Nanobody variants against a Desulfovibrionaceae phage tail assembly protein

The target is a phage tail assembly protein from Desulfovibrionaceae: MEKKQVKLLEPIIVGGEELTEITIRRSTVGDEEDAMEMAIRLKRPKNSVTVEVCMFSKLTRLPYDAIRSLYGPDYTALREALNELNAPEGEDPTMTPETDGMPERSLED

The starting binder is this nanobody, numbered sequentially along its chain: QVQLVESGGGMVQPGGSLRLSCAASGFTFSNYGFSWVRRAPGKGPEWVSYINADGIDIDYADSVKGRFTISRDNAKNTLYLQMNSLKPEDTALYYCARESNVNTEDGIDIWGQGTQVTVSS

A model of the two together, with the target as the first chain:
């Protein structure tokens, strides 16, 4: 799975912690369908902005309101990072996921 | 101190239903996303479902989509998995798992002990 890191000009607070960087993964068409379902669960108008915020919430695993709170240039940088991830690629040097240290079992990514 | 405790497993016939619960303690439940992961006899772990901290982002493995429903009650610090239309292939030890709060590390940092689900005639 391919991912990119986006350094934030304006840090955000998530779960009481300050984030200065966001990691976003490549998307699929299934993620777009899921973002529409997320917008329904929010009970907000289903406009393109709300759906895109849901998409980024999904691709970063950050809460909806955290993404909605991003400084505009940082949000733009996040969109640009996703566009680069979805472009036809040459080579991805890393495929991670990851076994964490506590349980020996891990989920595939 | 930090603890996840699953319950609600048992034996059912094919086509039956079960509801699993996962009680969390020792941390702020509403700050975290959670997954259900299962391990069938003789097989490695299989991710089943995910729900994020605010409950808006919900995902399922293809093998359970349409049959299983993940939910959470942040007021009760409890995660649920409603399992309908159970099949013998769903027989497994089901774990509740807390997803890391660090955006740059995808993964599970706390596991429960698991609750056994057995589907057989």
């Amino acid at each position: 799975m391919e991912k990119k890191q986006v350094k934030l000009l304006e840090p955000i607070i998530v779960g009481g912690e300050e984030l200065t960087e966001i990691t976003i993964r490549r998307s699929t068409v299934g993620d777009e369908e899921d973002a529409m379902e997320m917008a329904i669960r929010l009970k907000r108008p289903k406009n393109s902005v709300t759906v895109e915020v849901c998409m980024f919430s999904k691709l970063t695993r950050l809460p909806y309101d955290a993404i909605r709170s991003l400084y505009g240039p940082d949000y733009t940088a996040l969109r640009e990072a996703l566009n680069e991830l979805n472009a036809p690629e040459g080579e991805d040097p890393t495929m991670t996921p990851e076994t964490d240290g506590m349980p020996e079992r891990s989920l595939e990514d | 101190q930090v603890q996840l405790v699953e319950s609600g497993g048992g034996m059912v016939q094919p086509g039956g239903s079960l509801r699993l619960s996962c009680a969390a303690s020792g941390f702020t439940f509403s700050n975290y996303g959670f997954s259900w992961v299962r391990r069938a006899p003789g097989k490695g772990p299989e991710w089943v479902s995910y729900i994020n901290a605010d409950g808006i982002d919900i995902d399922y493995a293809d093998s359970v989509k349409g049959r299983f429903t993940i939910s959470r009650d942040n007021a009760k610090n409890t995660l649920y998995l409603q399992m309908n239309s159970l099949k013998p292939e769903d027989t497994a030890l089901y774990y509740c798992a807390r997803e890391s709060n660090v955006n740059t590390e995808d993964g599970i940092d706390i596991w429960g002990q698991g609750t056994q689900v057995t589907v057989s005639s």

All structures and binding effects here are computed, and would need experiments to confirm them.

Here's my read on the binder mutations S35→D, Y50→R and D57→G: probably a large loss in predicted affinity. In the starting design, CDR2 residue Y50 rests against target R61, and D57 touches target M38 and forms a salt bridge with target K58. S35 has no stable contact. The variant cannot be placed reliably on the target. Removing the salt bridge and putting a positive charge beside R61 are both plausible causes.

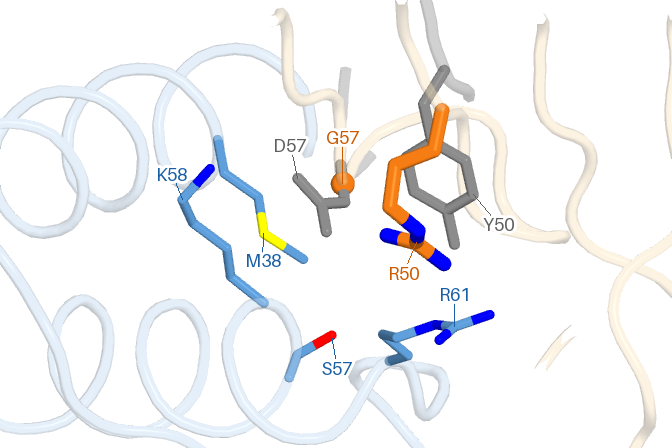
D57→G and Y50→R near target M38, K58 and R61, with old side chains in gray, new ones in orange and target residues in blue. Here and below, any dashes link polar atoms that lie close in one sampled model; the discussion ignores those that don't recur across predictions.

Swapping in I56→Y is predicted to leave the nanobody a weaker binder than the starting design. Both side chains lie against the target's helical residues M38, R41 and L42, and the binder backbone keeps its hydrogen bond to R41. The pose shifts, but the unchanged contacts do not explain the loss.

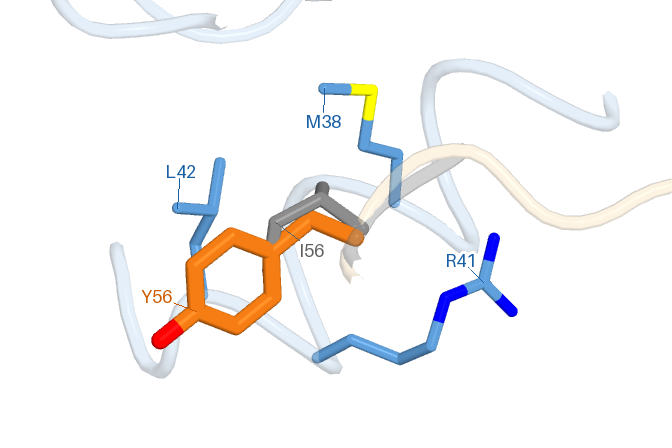
I56→Y beside target M38, R41 and L42.

The N31→Y change helps predicted binding, and this variant becomes the running best. This CDR1 position touches G15 in a target loop both before and after, with some movement of the pose. Glycine leaves its backbone exposed, so a broad aromatic ring may cover it better than a small amide does.

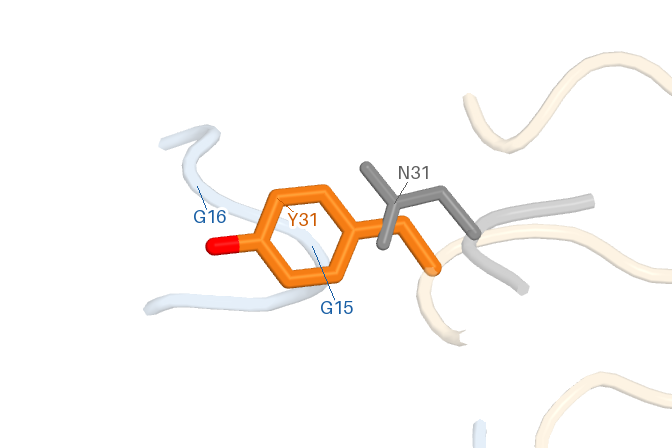
N31→Y beside target G15 and G16.

The variant with Y31→G, Y50→L and D106→N, set against the running best, is predicted to be a much weaker binder. It removes the rings that lie against target G15 and R61, and no dependable pose emerges. Binder D106 has no regular partner beforehand, so the lost tyrosines are the likelier causes, although neither is isolated.

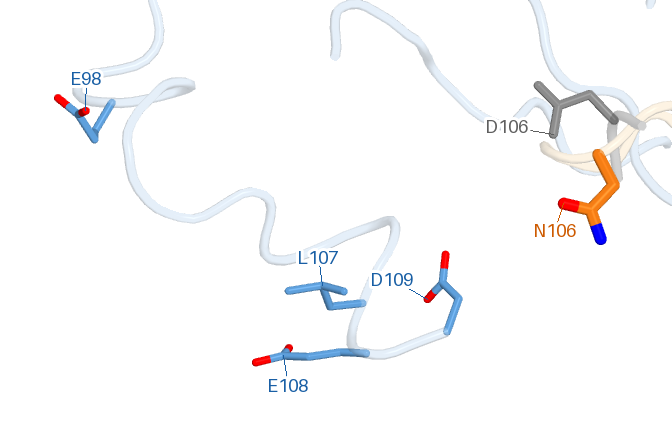
D106→N with target E98, L107, E108 and D109.

Together, Y31→L, G55→E and E105→I render the binder far less potent in predicted binding. L31 still meets target G15, and position 55 still only grazes target R41. I105 gains contact with target T23 and T60, where the glutamate had no settled partner, and binder N101 and T104 also find partners. In the shifted pose, however, binder D54 leaves target P63, and binder N103 loses target I22 and its hydrogen bond to the T23 backbone. The new contacts apparently do not make up for the old.

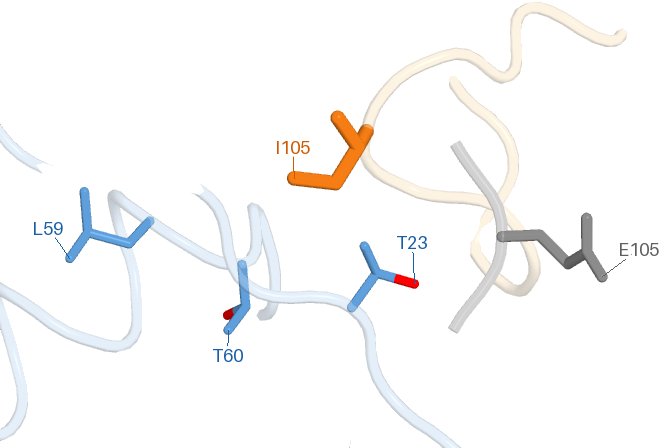
E105→I near target T23, L59 and T60, with the old binder laid onto the new pose.

The sequence containing I56→Y, D57→V and V102→P is predicted to bind more tightly, and all three mutations are carried forward. Y56 lies against target M38, R41 and L42 and keeps the backbone hydrogen bond to R41. V57 gives up target M38 and the salt bridge to K58, and sits against K58 and R61, whose long side chains offer nonpolar surface. P102 in CDR3 makes a new contact with target V14.

As the pose adjusts, binder N52 gains a hydrogen bond to the backbone of target R61, and binder E105 replaces E99 as that arginine's salt bridge partner. Binder D59 also escapes the like charge of target D34. Since I56→Y alone is unfavorable in the starting design, its value seems to depend on the surrounding mutations.

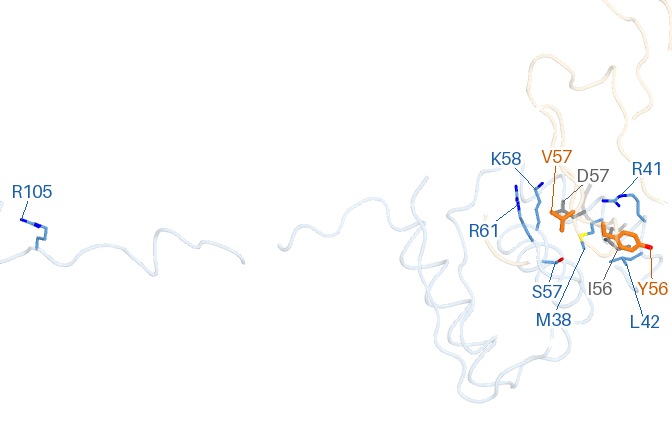
I56→Y and D57→V among target M38, R41, L42, K58 and R61.

My read on Y56→F is a probable large loss in computed affinity. The ring leaves target M38, R41 and L42 for K58, and the backbone hydrogen bond to R41 goes. Binder Y31 also loses target G15, and binder D59 loses its salt bridge to K58. Only a hydroxyl is removed, which suggests that it helps hold this pose, although no specific partner for it is evident.

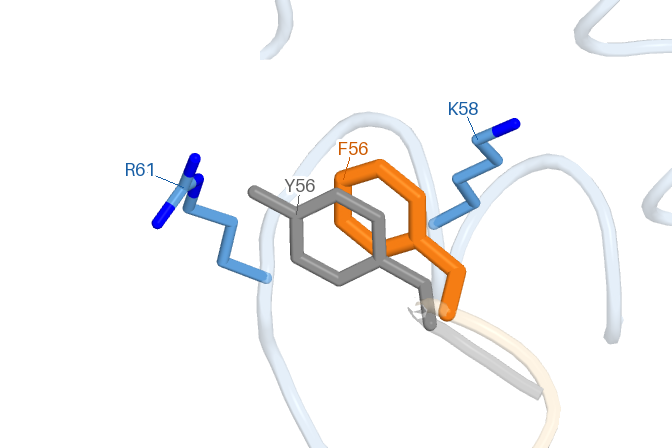
Y56→F near target K58 and R61, with the old binder laid onto the new pose.

Swapping in S100→K and G107→D is expected to make the nanobody a stronger binder, and both join the running best. Neither CDR3 position has a lasting target contact before or after. The salt bridge to target R61 passes from binder E105 to D106, so the pair may act indirectly, by changing how the loop presents its acidic side chains.

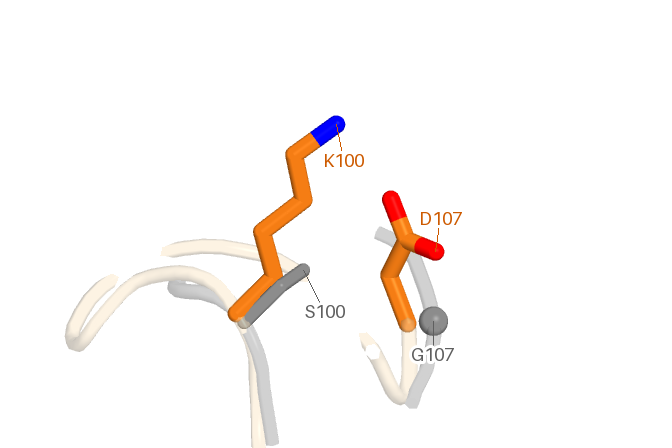
S100→K and G107→D, with no target residue close enough to draw.

The combination of N52→I and P102→S hurts predicted binding. I52 touches target R61, but its hydrocarbon side chain cannot keep asparagine's hydrogen bond to that residue's backbone. S102 gives up proline's contact with target V14 and only brushes L19. Binder N101 picks up V14 in the shifted pose, while the salt bridge from binder D59 to target K58 is lost. Either mutation could be responsible.

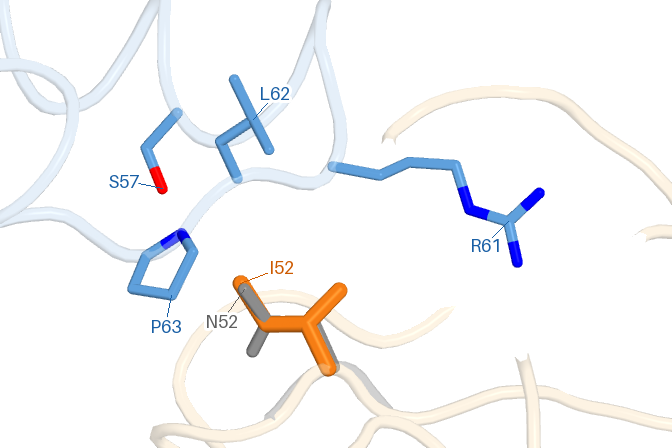
N52→I near target S57, R61, L62 and P63.

The Y31→P and N101→R variant, set against the running best, is a weaker binder in the prediction. Y31 covers target G15 and G16, whereas proline reaches only G15. R101 replaces a residue with no stable partner, adding a hydrogen bond to the G15 backbone and a salt bridge with target E17. These look attractive, but losing the ring or shifting the pose may cost more than they return.

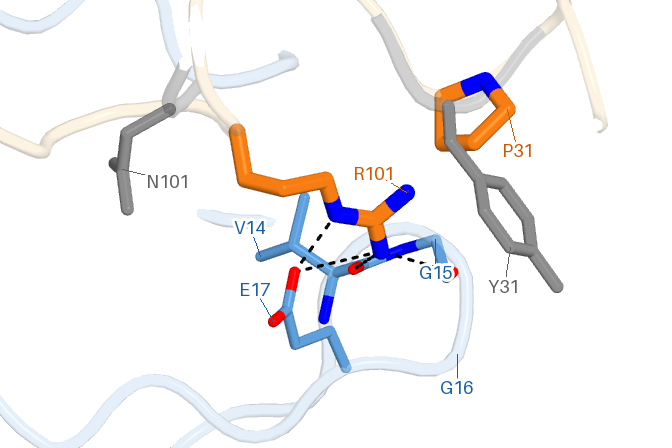
N101→R and Y31→P near target V14, G15, G16 and E17, with the old binder laid onto the new pose.

E99→P renders the binder less potent in modelled binding. Neither residue holds a target contact here, yet the salt bridge to target R61 reverts from binder D106 to E105, and binder V57 loses touch with R61. Proline's constrained backbone may disturb the arrangement of CDR3 around that arginine.

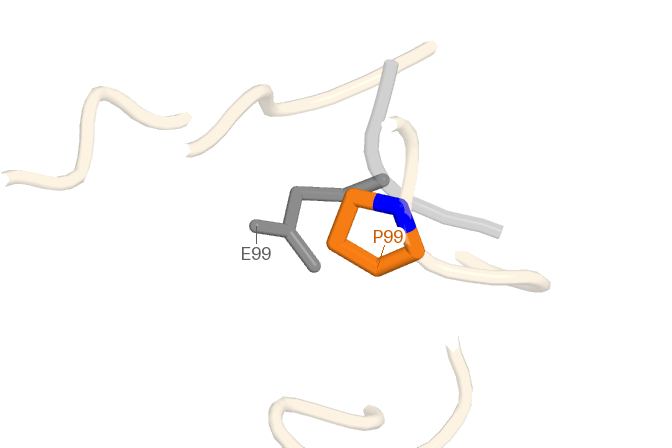
E99→P, with no target residue near enough to be shown.

The sequence containing V57→N, I58→T and E105→G is predicted to bind much more loosely. N57 hydrogen bonds to the backbone of target K58 but loses valine's contact with R61. Position 58 stays marginal, and G105 cannot keep the glutamate's salt bridge to target K3. The pose moves, breaking the hydrogen bond from binder Y56 to target R41 and the salt bridges from binder D59 and D106. That broad loss of polar pairing probably contributes.

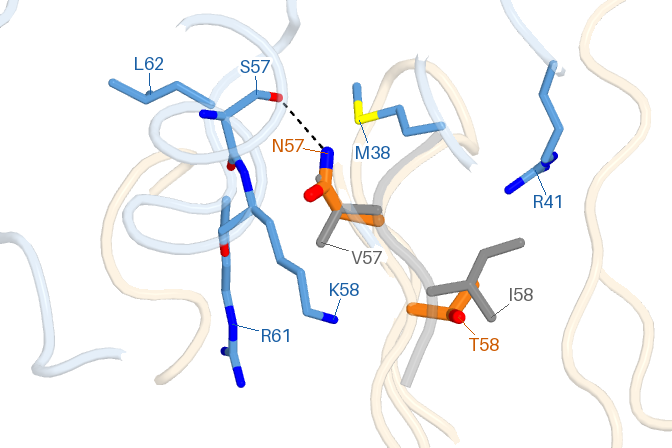
V57→N and I58→T near target M38, R41, K58 and R61.

My read on D54→G with Y56→F is that predicted affinity probably falls steeply. In the running best, D54 sits against target P63 and hydrogen bonds to the backbone of Y64, while Y56 covers target M38, R41 and L42. The variant has no trustworthy pose. Y56→F is already damaging alone, so the cost of D54→G cannot be separated out.

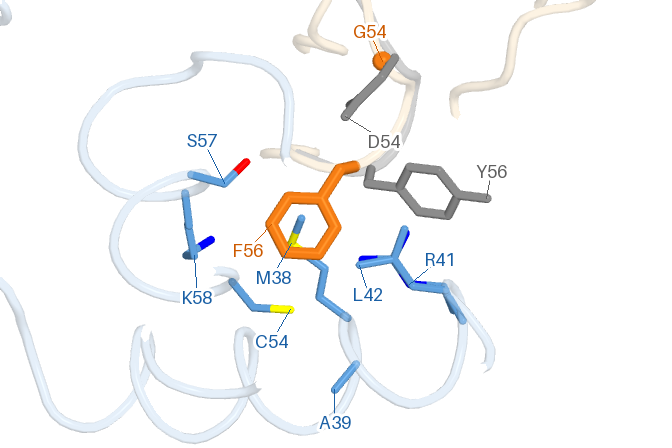
Y56→F and D54→G near target M38, R41, L42 and K58, with the variant laid onto the earlier design's pose.

Swapping in V57→W and N103→H is predicted to leave a far weaker binder, whose position on the target is uncertain. Tryptophan may be too large for valine's place against target K58 and R61. Histidine may also fail to reproduce the hydrogen bonds from N103 to the backbones of target T23 and T60, since such bonds depend on precise geometry.

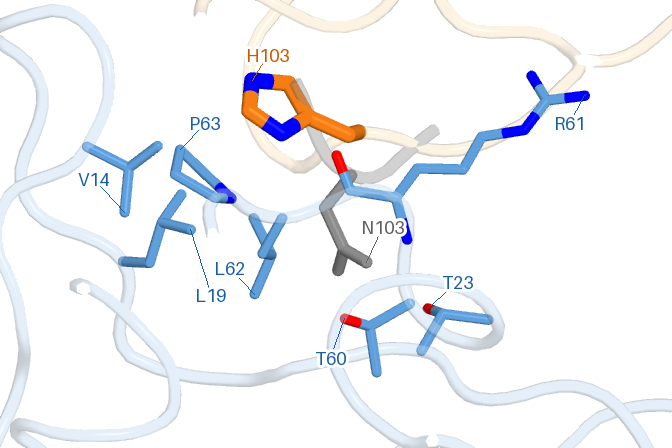
N103→H near target V14, T23, T60 and L62.

The combined Y31→Q, Y50→T and A53→V change hurts computed binding. Q31 keeps target G15 but loses G16, and T50 hydrogen bonds to target R61 where the tyrosine lay against it. V53 loses alanine's faint contact with target P63. Binder E99 takes over the R61 salt bridge from D106. The smaller polar residues may be poor substitutes for the two aromatic surfaces.

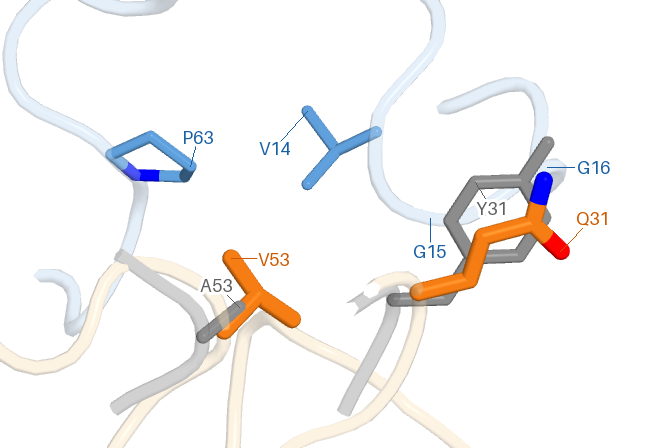
Y31→Q and A53→V near target V14, G15, G16 and P63.

The Y56→P and N101→M variant is expected to be a much weaker binder than the running best, and it yields no reliable complex. N101 has no consistent contact to lose, which points toward position 56. Proline there removes the ring from target M38, R41 and L42 and constrains the backbone that bonds to R41.

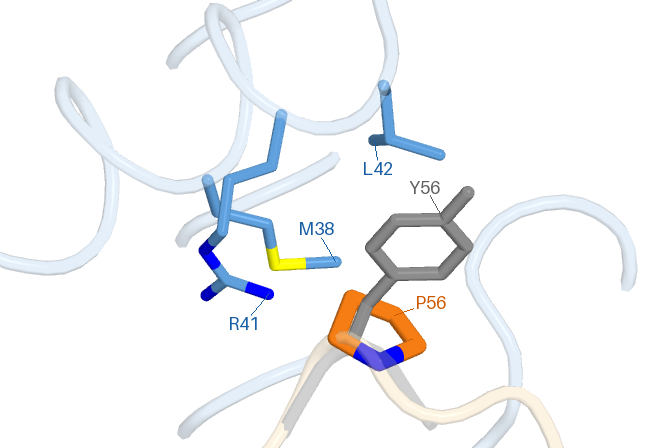
Y56→P beside target M38, R41 and L42, with the variant laid onto the earlier design's pose.

D54→S, Y56→T and E105→R render the binder far less potent in predicted binding. With no well-defined pose, only the old contacts offer clues. Shorter side chains replace those meeting target P63 and Y64 and the patch around M38, and a positive charge replaces the glutamate paired with target K3. Any of these could contribute.

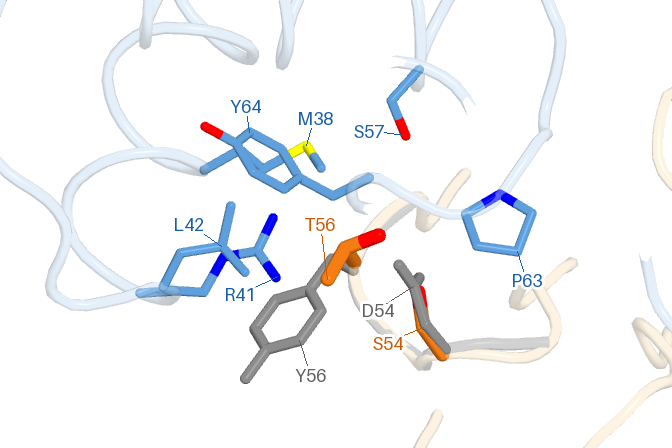
Y56→T and D54→S near target M38, R41, L42, P63 and Y64, with the variant laid onto the earlier design's pose.

The sequence containing D54→G, Y56→V and I58→Y is computed to bind much more loosely, and its placement is unresolved. It removes the aspartate at target P63 and Y64 and the ring at target M38, R41 and L42. A tyrosine at position 58, where isoleucine only skims target R41 and K58, evidently does not compensate.

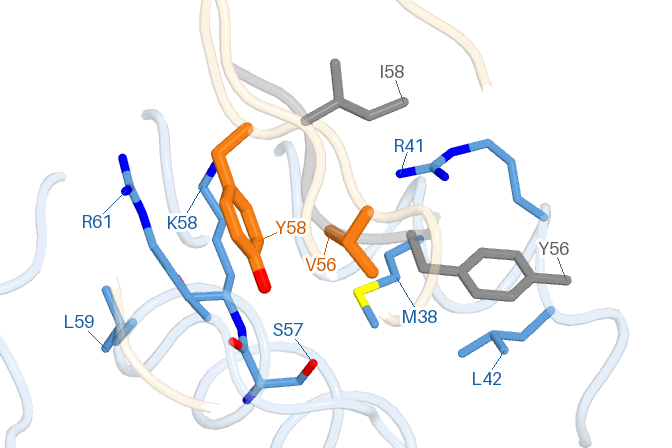
Y56→V and I58→Y near target M38, R41, L42 and K58, with the variant laid onto the earlier design's pose.

Here's my read on V57→Y: probably a large loss in predicted affinity. Valine fits against target K58 and R61, whereas the tyrosine variant finds no convincing pose. This single mutation suggests that the site has little room for an aromatic ring, in keeping with the variant containing V57→W.

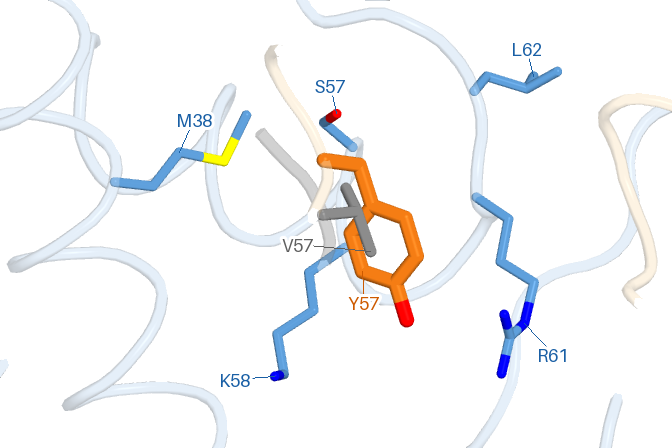
V57→Y among target M38, S57, K58, R61 and L62.

The best design overall carries N31→Y, I56→Y, D57→V, S100→K, V102→P and G107→D, and is predicted to bind far better than the start: QVQLVESGGGMVQPGGSLRLSCAASGFTFSYYGFSWVRRAPGKGPEWVSYINADGYVIDYADSVKGRFTISRDNAKNTLYLQMNSLKPEDTALYYCAREKNPNTEDDIDIWGQGTQVTVSS

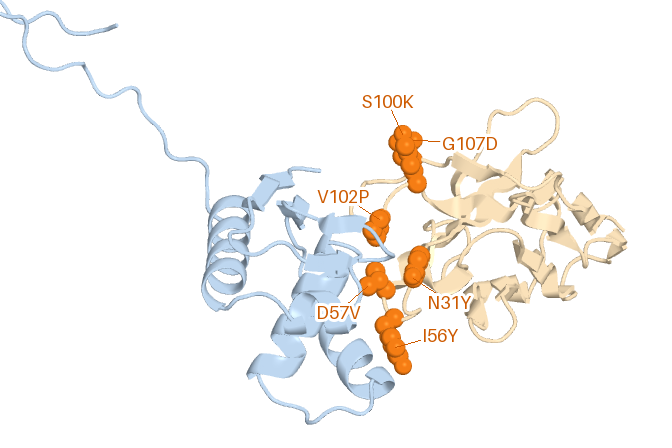
The whole final complex, with the target in pale blue, the binder in pale orange and side chains that differ from the start as orange spheres.

The predictions favor a binder with tyrosine at 31 over target G15 and G16, tyrosine at 56 against target M38, R41 and L42, and a compact valine at 57 beside target K58 and R61. Single mutations support each choice, although Y56 is favored only in the background that includes Y31, V57 and P102, the proline that meets target V14.

Other preferences rest on combined mutations and are less certain. They include binder Y50 against target R61, and short polar side chains at binder N52, D54 and N103 for hydrogen bonds to the target backbone. Acidic binder residues D59, E105 and D106 pair with target K58, K3 and R61 respectively, and the binder's K100 and D107 together appear to help indirectly.

The predictions disfavor phenylalanine at 56, aromatic bulk at 57, proline at 99, and combinations that strip away the tyrosines or backbone hydrogen bonds, even when new contacts form elsewhere.